# Mutations in a minibinder against a PAC domain-containing protein

The target was a PAC domain-containing protein from Candidatus Thorarchaeota.

Target sequence: MEESLRDMLKHGRKFERMRTTEPGIFIRKIPQSKNEPTYLAVEINPVDKSGNPINKIGVIIRNRLELDAIRTILSQKKIDEVFQAIERVSQHQLENEKKISE

Starting binder sequence: MSTYEQIVNLMEKLFSKDEGGGFLLLMKLVLFAFFTDDELKEFLKQVEDIAKEYPDDKDMMYFEIQKVFLGHVVKKANQ

All structures and binding effects described here were computed, not measured.

## Round 1: p.Glu19Thr and p.Gly20Leu

In a binder loop, Glu19 formed a backbone-to-backbone hydrogen bond with target Ile57, while Gly20 grazed target Asn55 and Ile57. Predicted affinity was essentially unchanged, and the starting design remained the running best. Thr19 lost the bond and Leu20 found no lasting partner, suggesting that these positions contributed little.

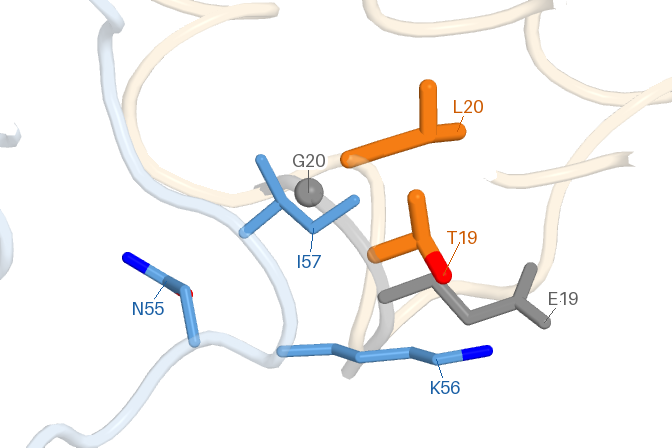
Binder p.Glu19Thr and p.Gly20Leu near target Asn55, Lys56 and Ile57, with old side chains gray, new ones orange and target residues blue. Each close-up shows one of several predicted models, with close polar atoms joined by dashes; a bond that most other predictions lack is treated as absent in the text.

## Round 2: p.Leu26Pro and p.Leu29His

On binder helix 2, Leu26 rested against target Val59, and Leu29 against target Ile79 and Val82. Predicted binding was weaker, so the mutations were dropped. Pro26 made no stable contact, and His29 shifted to target Phe83 and Ile86. Proline may have strained the helix, and polar histidine probably suited this hydrophobic patch less well than leucine.

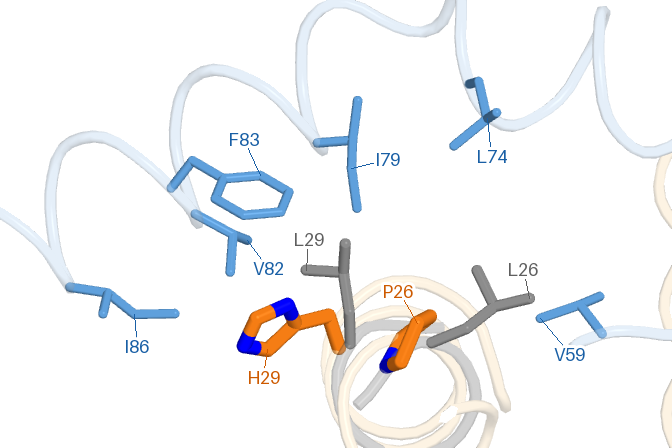
Binder p.Leu26Pro and p.Leu29His with target Val59, Ile79, Val82, Phe83 and Ile86.

## Round 3: p.Leu29Asp and p.Lys67His

Binder Leu29 lay against target Ile79 and Val82. On binder helix 4, Lys67 formed a salt bridge with target Glu36 and leaned on target Arg62. The variant ranked far worse and was discarded. It could not be placed reliably on the target, so its contacts were unknown. Burying a charge or losing the salt bridge could each have been costly.

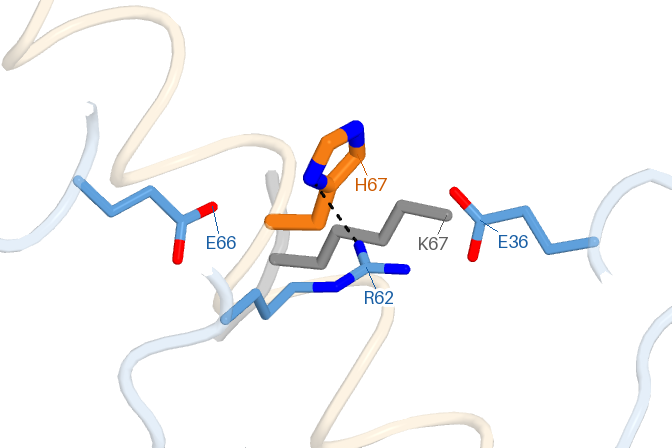
Binder p.Lys67His with target Glu36, Arg62 and Glu66.

## Round 4: p.Leu26Met and p.Phe34Tyr

Along binder helix 2, Leu26 touched target Val59, and Phe34 sat among target Ile73, Gln76, Lys78 and Ile79. The variant ranked about level with the running best and was not kept. Met26 preserved the Val59 contact, while Tyr34 retained most of the packing and hydrogen-bonded to target Gln76. These conservative replacements seemed tolerated, but the extra bond brought no evident net benefit.

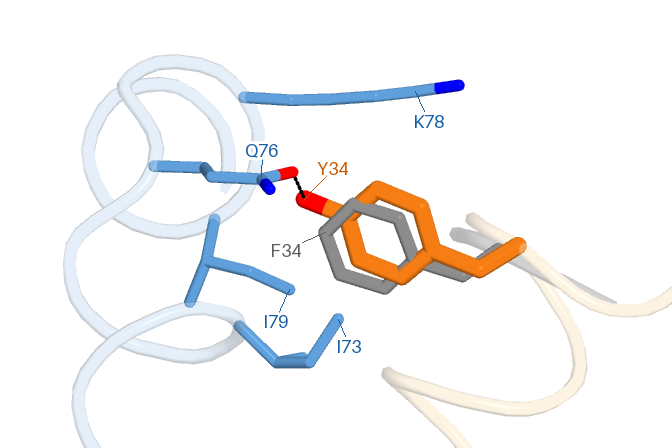
Binder p.Phe34Tyr among target Ile73, Gln76, Lys78 and Ile79.

## Round 5: p.Val30Phe and p.Glu64Ala

Val30, in binder helix 2, only brushed target Ile73, and Glu64, in helix 4, had no consistent partner. Predicted affinity decreased sharply, leaving the running best in place. No dependable model of the complex emerged. Phenylalanine may have been too bulky for the space beside the target helix, though its effect was not separated from that of Ala64.

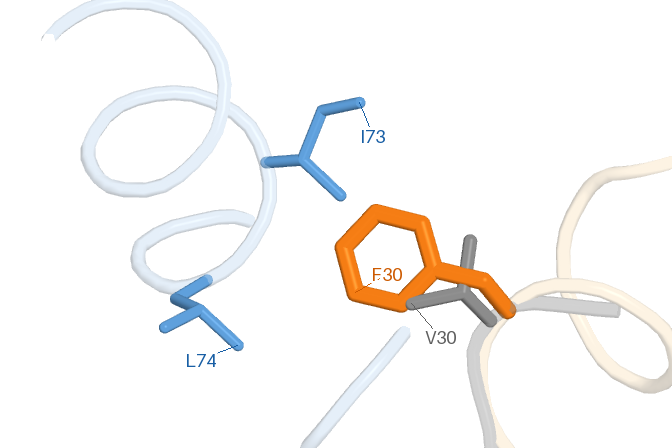
Binder p.Val30Phe beside target Ile73 and Leu74.

## Round 6: p.Asp18Glu and p.Phe63Val

The backbone of binder loop residue Asp18 hydrogen-bonded to that of target Lys56. Phe63, in binder helix 4, contacted target Phe15, Ile30, Ile60 and Arg62. This variant was predicted to bind far better and became the running best.

Glu18 kept the backbone bond, and Val63 touched only target Ile30. Nearby, binder Met60 left target Lys14 and reached Pro31 and Ser33. A smaller residue at 63 may have let the helix settle more comfortably despite touching less, although Glu18 could share the credit.

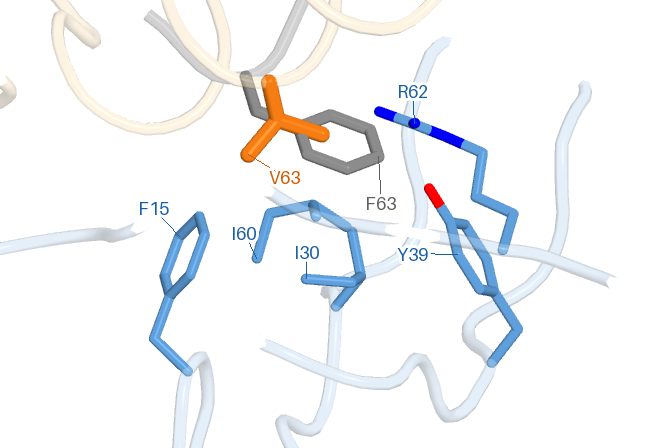
Binder p.Phe63Val with target Phe15, Ile30, Tyr39, Ile60 and Arg62.

## Round 7: p.Phe34Trp and p.Lys67Asn

Binder Phe34 occupied the patch around target Ile73 and Ile79, while binder Lys67 paired with target Glu36. Predicted affinity was lower than for the running best, and neither mutation was retained. Trp34 kept the same neighbors. Asn67 hydrogen-bonded to target Arg62 but gave up the salt bridge, a plausible source of the loss.

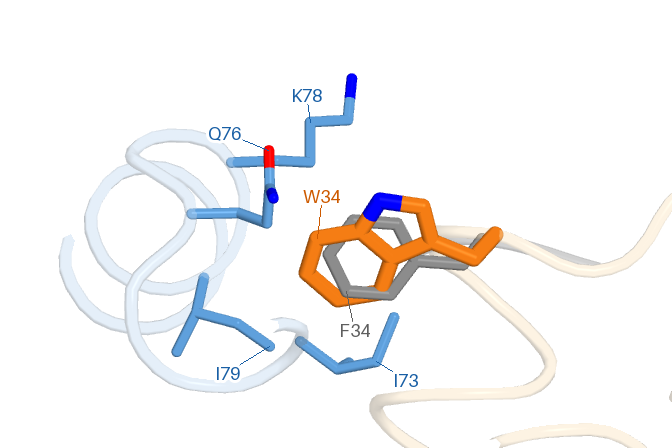
Binder p.Phe34Trp among target Ile73, Gln76, Lys78 and Ile79.

## Round 8: p.Glu18Val and p.Val73Phe

Binder Glu18 bonded to the backbone of target Lys56, and Val73, in helix 4, nestled against target Ala69 and Ile73. With much weaker predicted binding, the variant was set aside. Val18 kept the bond, but Phe73 lost target Ala69. The ring may have crowded closely apposed helices, or beta-branched valine may have distorted the loop, where binder Lys17 lost its bond to target Asn55.

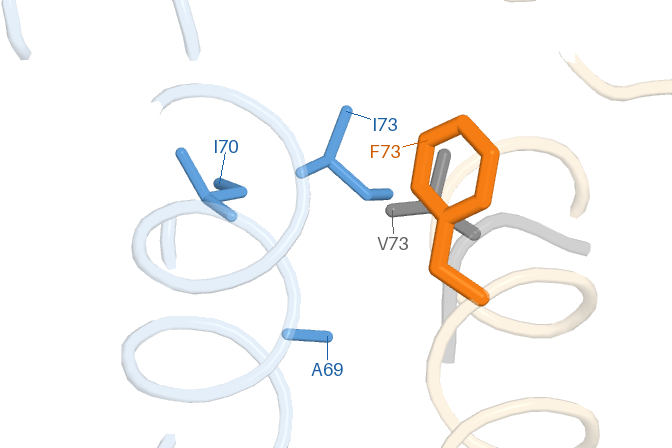
Binder p.Val73Phe facing target Ala69, Ile70 and Ile73.

## Round 9: p.Gly21Asp and p.Lys67Thr

Gly21, early in binder helix 2, lightly touched target Asn55, and binder Lys67 contacted target Glu36 and Arg62. The pair ranked worse and was dropped. Asp21 still made only glancing contact, while Thr67 stayed against target Arg62 without the salt bridge. This again suggested a role for the positive charge, although binder Lys17 and Phe23 also lost contacts.

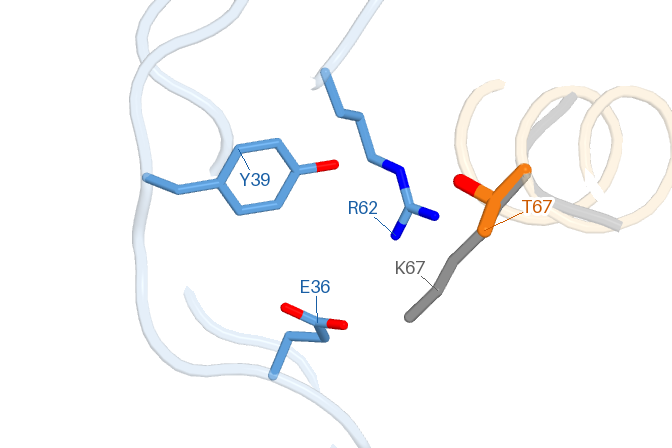
Binder p.Lys67Thr with target Glu36, Tyr39 and Arg62.

## Round 10: p.Val63Gln and p.Val74Ala

On binder helix 4, Val63 touched target Ile30, and Val74 fitted against target Leu65, Glu66 and Ala69. A large decrease in predicted affinity left the running best unchanged. Gln63 added a hydrogen bond to target Tyr39, but Ala74 scarcely reached target Ala69. Lost packing at 74, a longer polar residue at 63, or both probably outweighed the new bond.

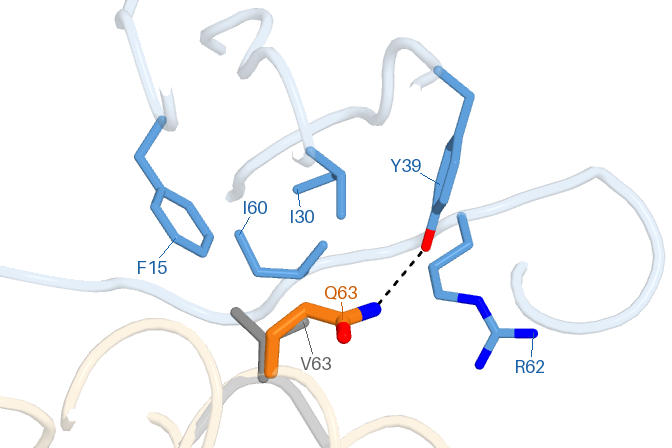
Binder p.Val63Gln with target Phe15, Ile30, Tyr39, Ile60 and Arg62.

## Round 11: p.Phe23Asn and p.Ala33Arg

In binder helix 2, Phe23 lay on target Val59, and Ala33 skimmed target Lys78, Ile79 and Val82. The variant was predicted to bind far worse and was discarded. Asn23 bonded to the backbone of target Ile57, and Arg33 formed a salt bridge with target Glu81. However, binder Lys17, Glu19 and Gly22 lost their backbone bonds to target Asn55 or Ile57, so the new contacts may have come at the cost of displacing the loop.

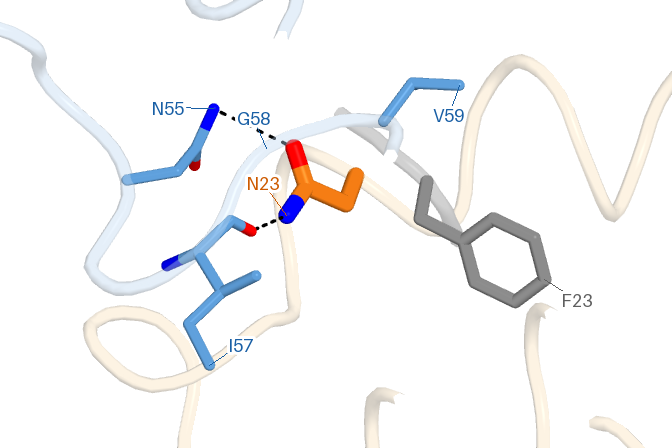
Binder p.Phe23Asn near target Asn55, Ile57, Gly58 and Val59.

## Round 12: p.Gly22Ala and p.Leu25Phe

Also in binder helix 2, Gly22 bonded through its backbone to target Asn55, whereas Leu25 had no persistent contact. Predicted affinity increased, and both mutations entered the running best. Ala22 kept the bond and added packing against target Pro46, while Phe25 just reached target Phe83. The alanine methyl may have filled a small gap and steadied the helix, though neither mutation was tested alone.

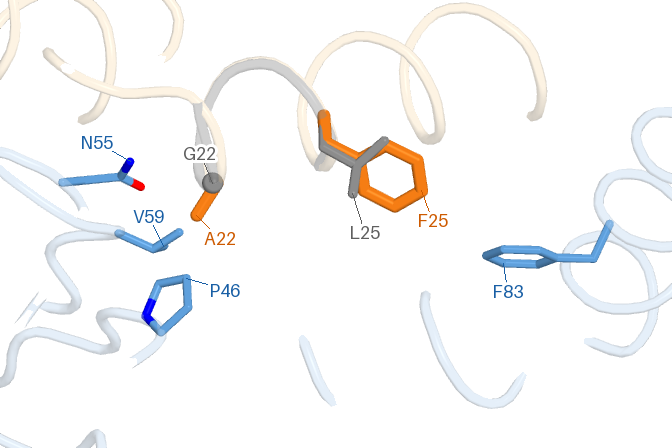
Binder p.Gly22Ala and p.Leu25Phe with target Pro46, Asn55, Val59 and Phe83.

## Round 13: p.Glu19Arg and p.Glu53Val

Binder Glu19 now made backbone bonds with target Lys56 and Ile57, and Glu53, in helix 3, formed a salt bridge with target Lys34. Predicted binding was about the same, so the running best stood. Arg19 kept the backbone bonds and leaned on target Lys56, while Val53 lost contact. That salt bridge was perhaps dispensable, unless arginine compensated for it.

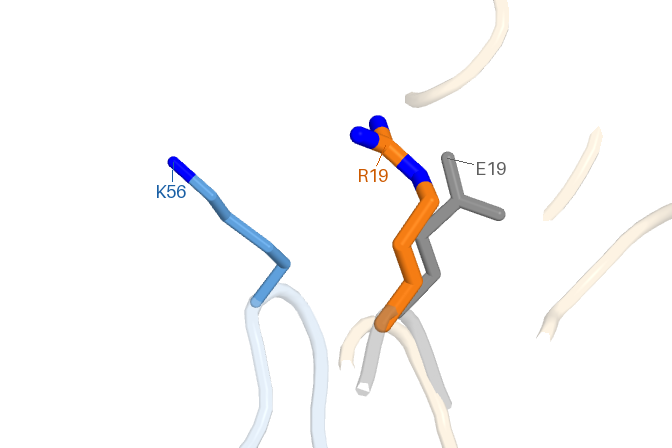
Binder p.Glu19Arg beside target Lys56.

## Round 14: p.Glu18Thr and p.Val63Trp

Binder Glu18 held the backbone of target Lys56, and binder Val63 touched target Ile30. Predicted affinity was much lower, and the pair was rejected. Thr18 preserved the bond, while Trp63 spread across target Phe15, Arg28, Ile30, Ile57 and Ile60. Such broad contact may have reflected crowding. Threonine, beta-branched like the earlier valine at 18, could also have contributed.

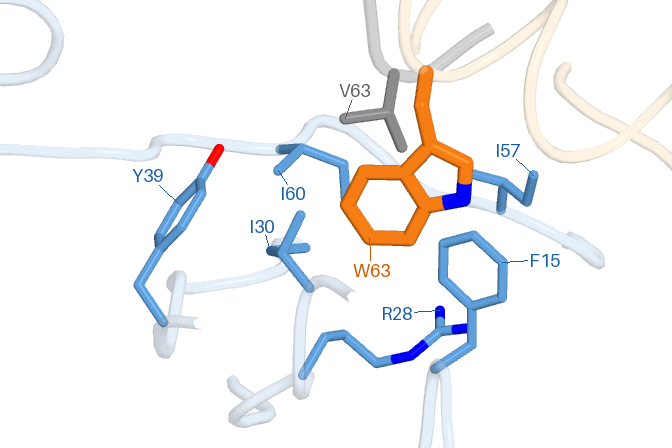
Binder p.Val63Trp with target Phe15, Arg28, Ile30, Ile57 and Ile60.

## Round 15: p.Glu18His and p.Glu19Ile

These binder glutamates paired through their backbones with the target loop at Lys56 and Ile57. Replacing them made no appreciable difference to predicted affinity, and the variant was not carried forward. His18 only grazed target Lys56, and Ile19 had no lasting contact. Neither glutamate appeared essential, which pointed indirectly to Val63 as the main contributor in round 6.

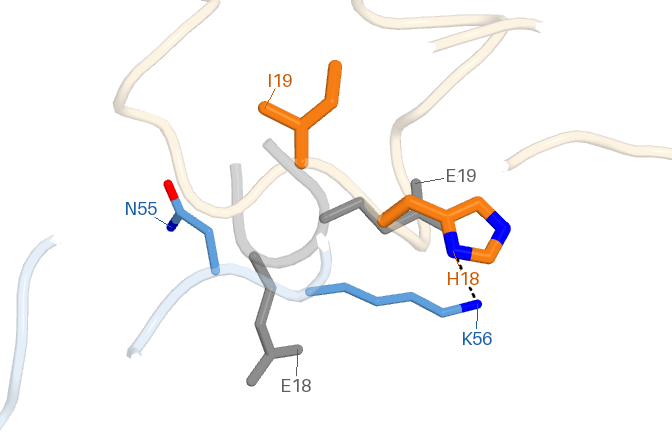
Binder p.Glu18His and p.Glu19Ile near target Asn55 and Lys56.

## Round 16: p.Tyr62Leu and p.Leu70Asn

On binder helix 4, Tyr62 rested on target Ile57, and Leu70 on target Glu66 and Ile70. Predicted binding was stronger, making this the running best. Leu62 kept the Ile57 contact, while Asn70 hydrogen-bonded to target Glu66 and the backbone of target Ile60. Its amide may have satisfied polar groups that leucine could not, although the smaller residue at 62 may also have helped.

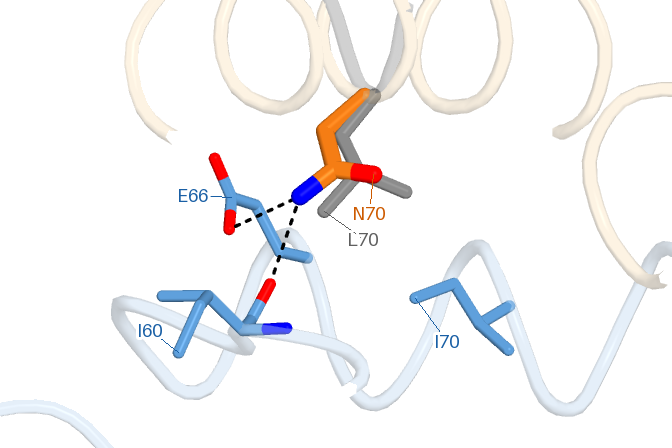
Binder p.Leu70Asn with target Ile60, Glu66 and Ile70.

## Round 17: p.Val63Tyr and p.Lys67Val

Binder Val63 now touched target Phe15 and Ile30, and binder Lys67 still paired with target Glu36. The variant ranked worse and was not kept. Tyr63 made wider contact and hydrogen-bonded to target Tyr39, while Val67 remained against target Arg62 without the salt bridge. Both extra bulk and lost charge were plausible causes, in keeping with earlier rounds.

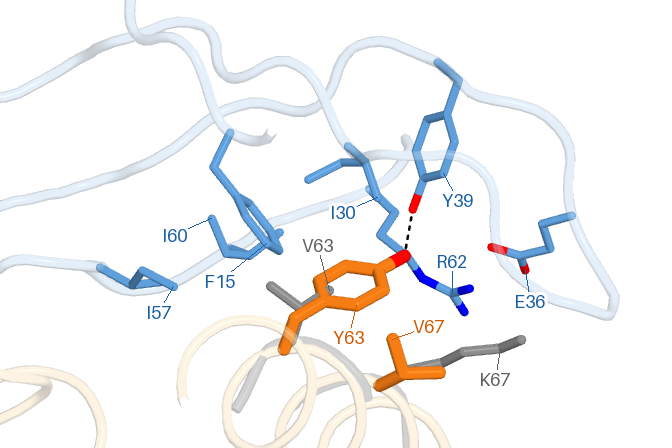
Binder p.Val63Tyr and p.Lys67Val with target Phe15, Ile30, Glu36, Tyr39 and Arg62.

## The final design

The best design overall came from round 16 and ranked far better than the start, with a confidently predicted interface. It carried p.Asp18Glu, p.Gly22Ala, p.Leu25Phe, p.Tyr62Leu, p.Phe63Val and p.Leu70Asn.

Final binder sequence: MSTYEQIVNLMEKLFSKEEGGAFLFLMKLVLFAFFTDDELKEFLKQVEDIAKEYPDDKDMMLVEIQKVFNGHVVKKANQ

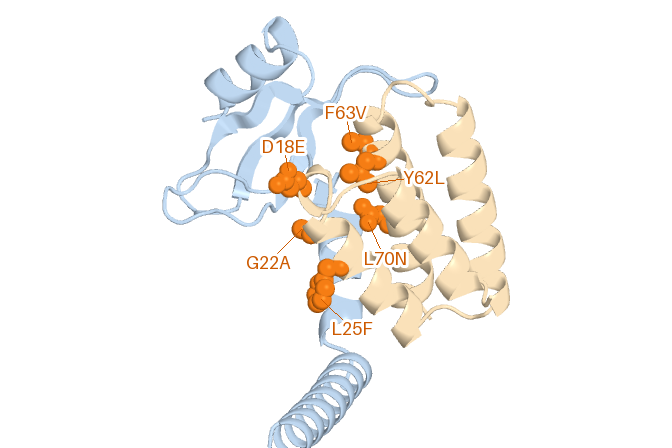
The final complex, with the target pale blue, the binder pale orange and side chains that differ from the start as orange spheres.

## What this target wanted from a binder

Because mutations came in pairs, preferences at single positions remained inferences. On binder helix 2, the predictions favored hydrophobic side chains: leucine or methionine at 26 against target Val59, leucine at 29 against target Ile79 and Val82, and phenylalanine or tyrosine at 34 near target Ile73. Alanine at 22, beside target Pro46, was favored together with phenylalanine at 25.

On binder helix 4, they favored compact valines at 63, 73 and 74, lysine at 67 opposite target Glu36, and asparagine at 70 together with leucine at 62. Binder Asn70 and the unvaried Gln66 both offered amides to the target backbone around Ile60. The binder loop at 17 to 19 engaged mainly through its backbone, and position 19 accepted varied side chains.

The predictions disfavored variants with bulky rings at binder positions 30, 63 or 73, proline at 26, polar residues at 23 or 29, alanine at 74, or no lysine at 67. Beta-branched residues at 18 also remained suspect. Added contacts alone did not ensure higher predicted affinity, which seemed to depend more on side chains fitting the available space without disturbing their neighbors.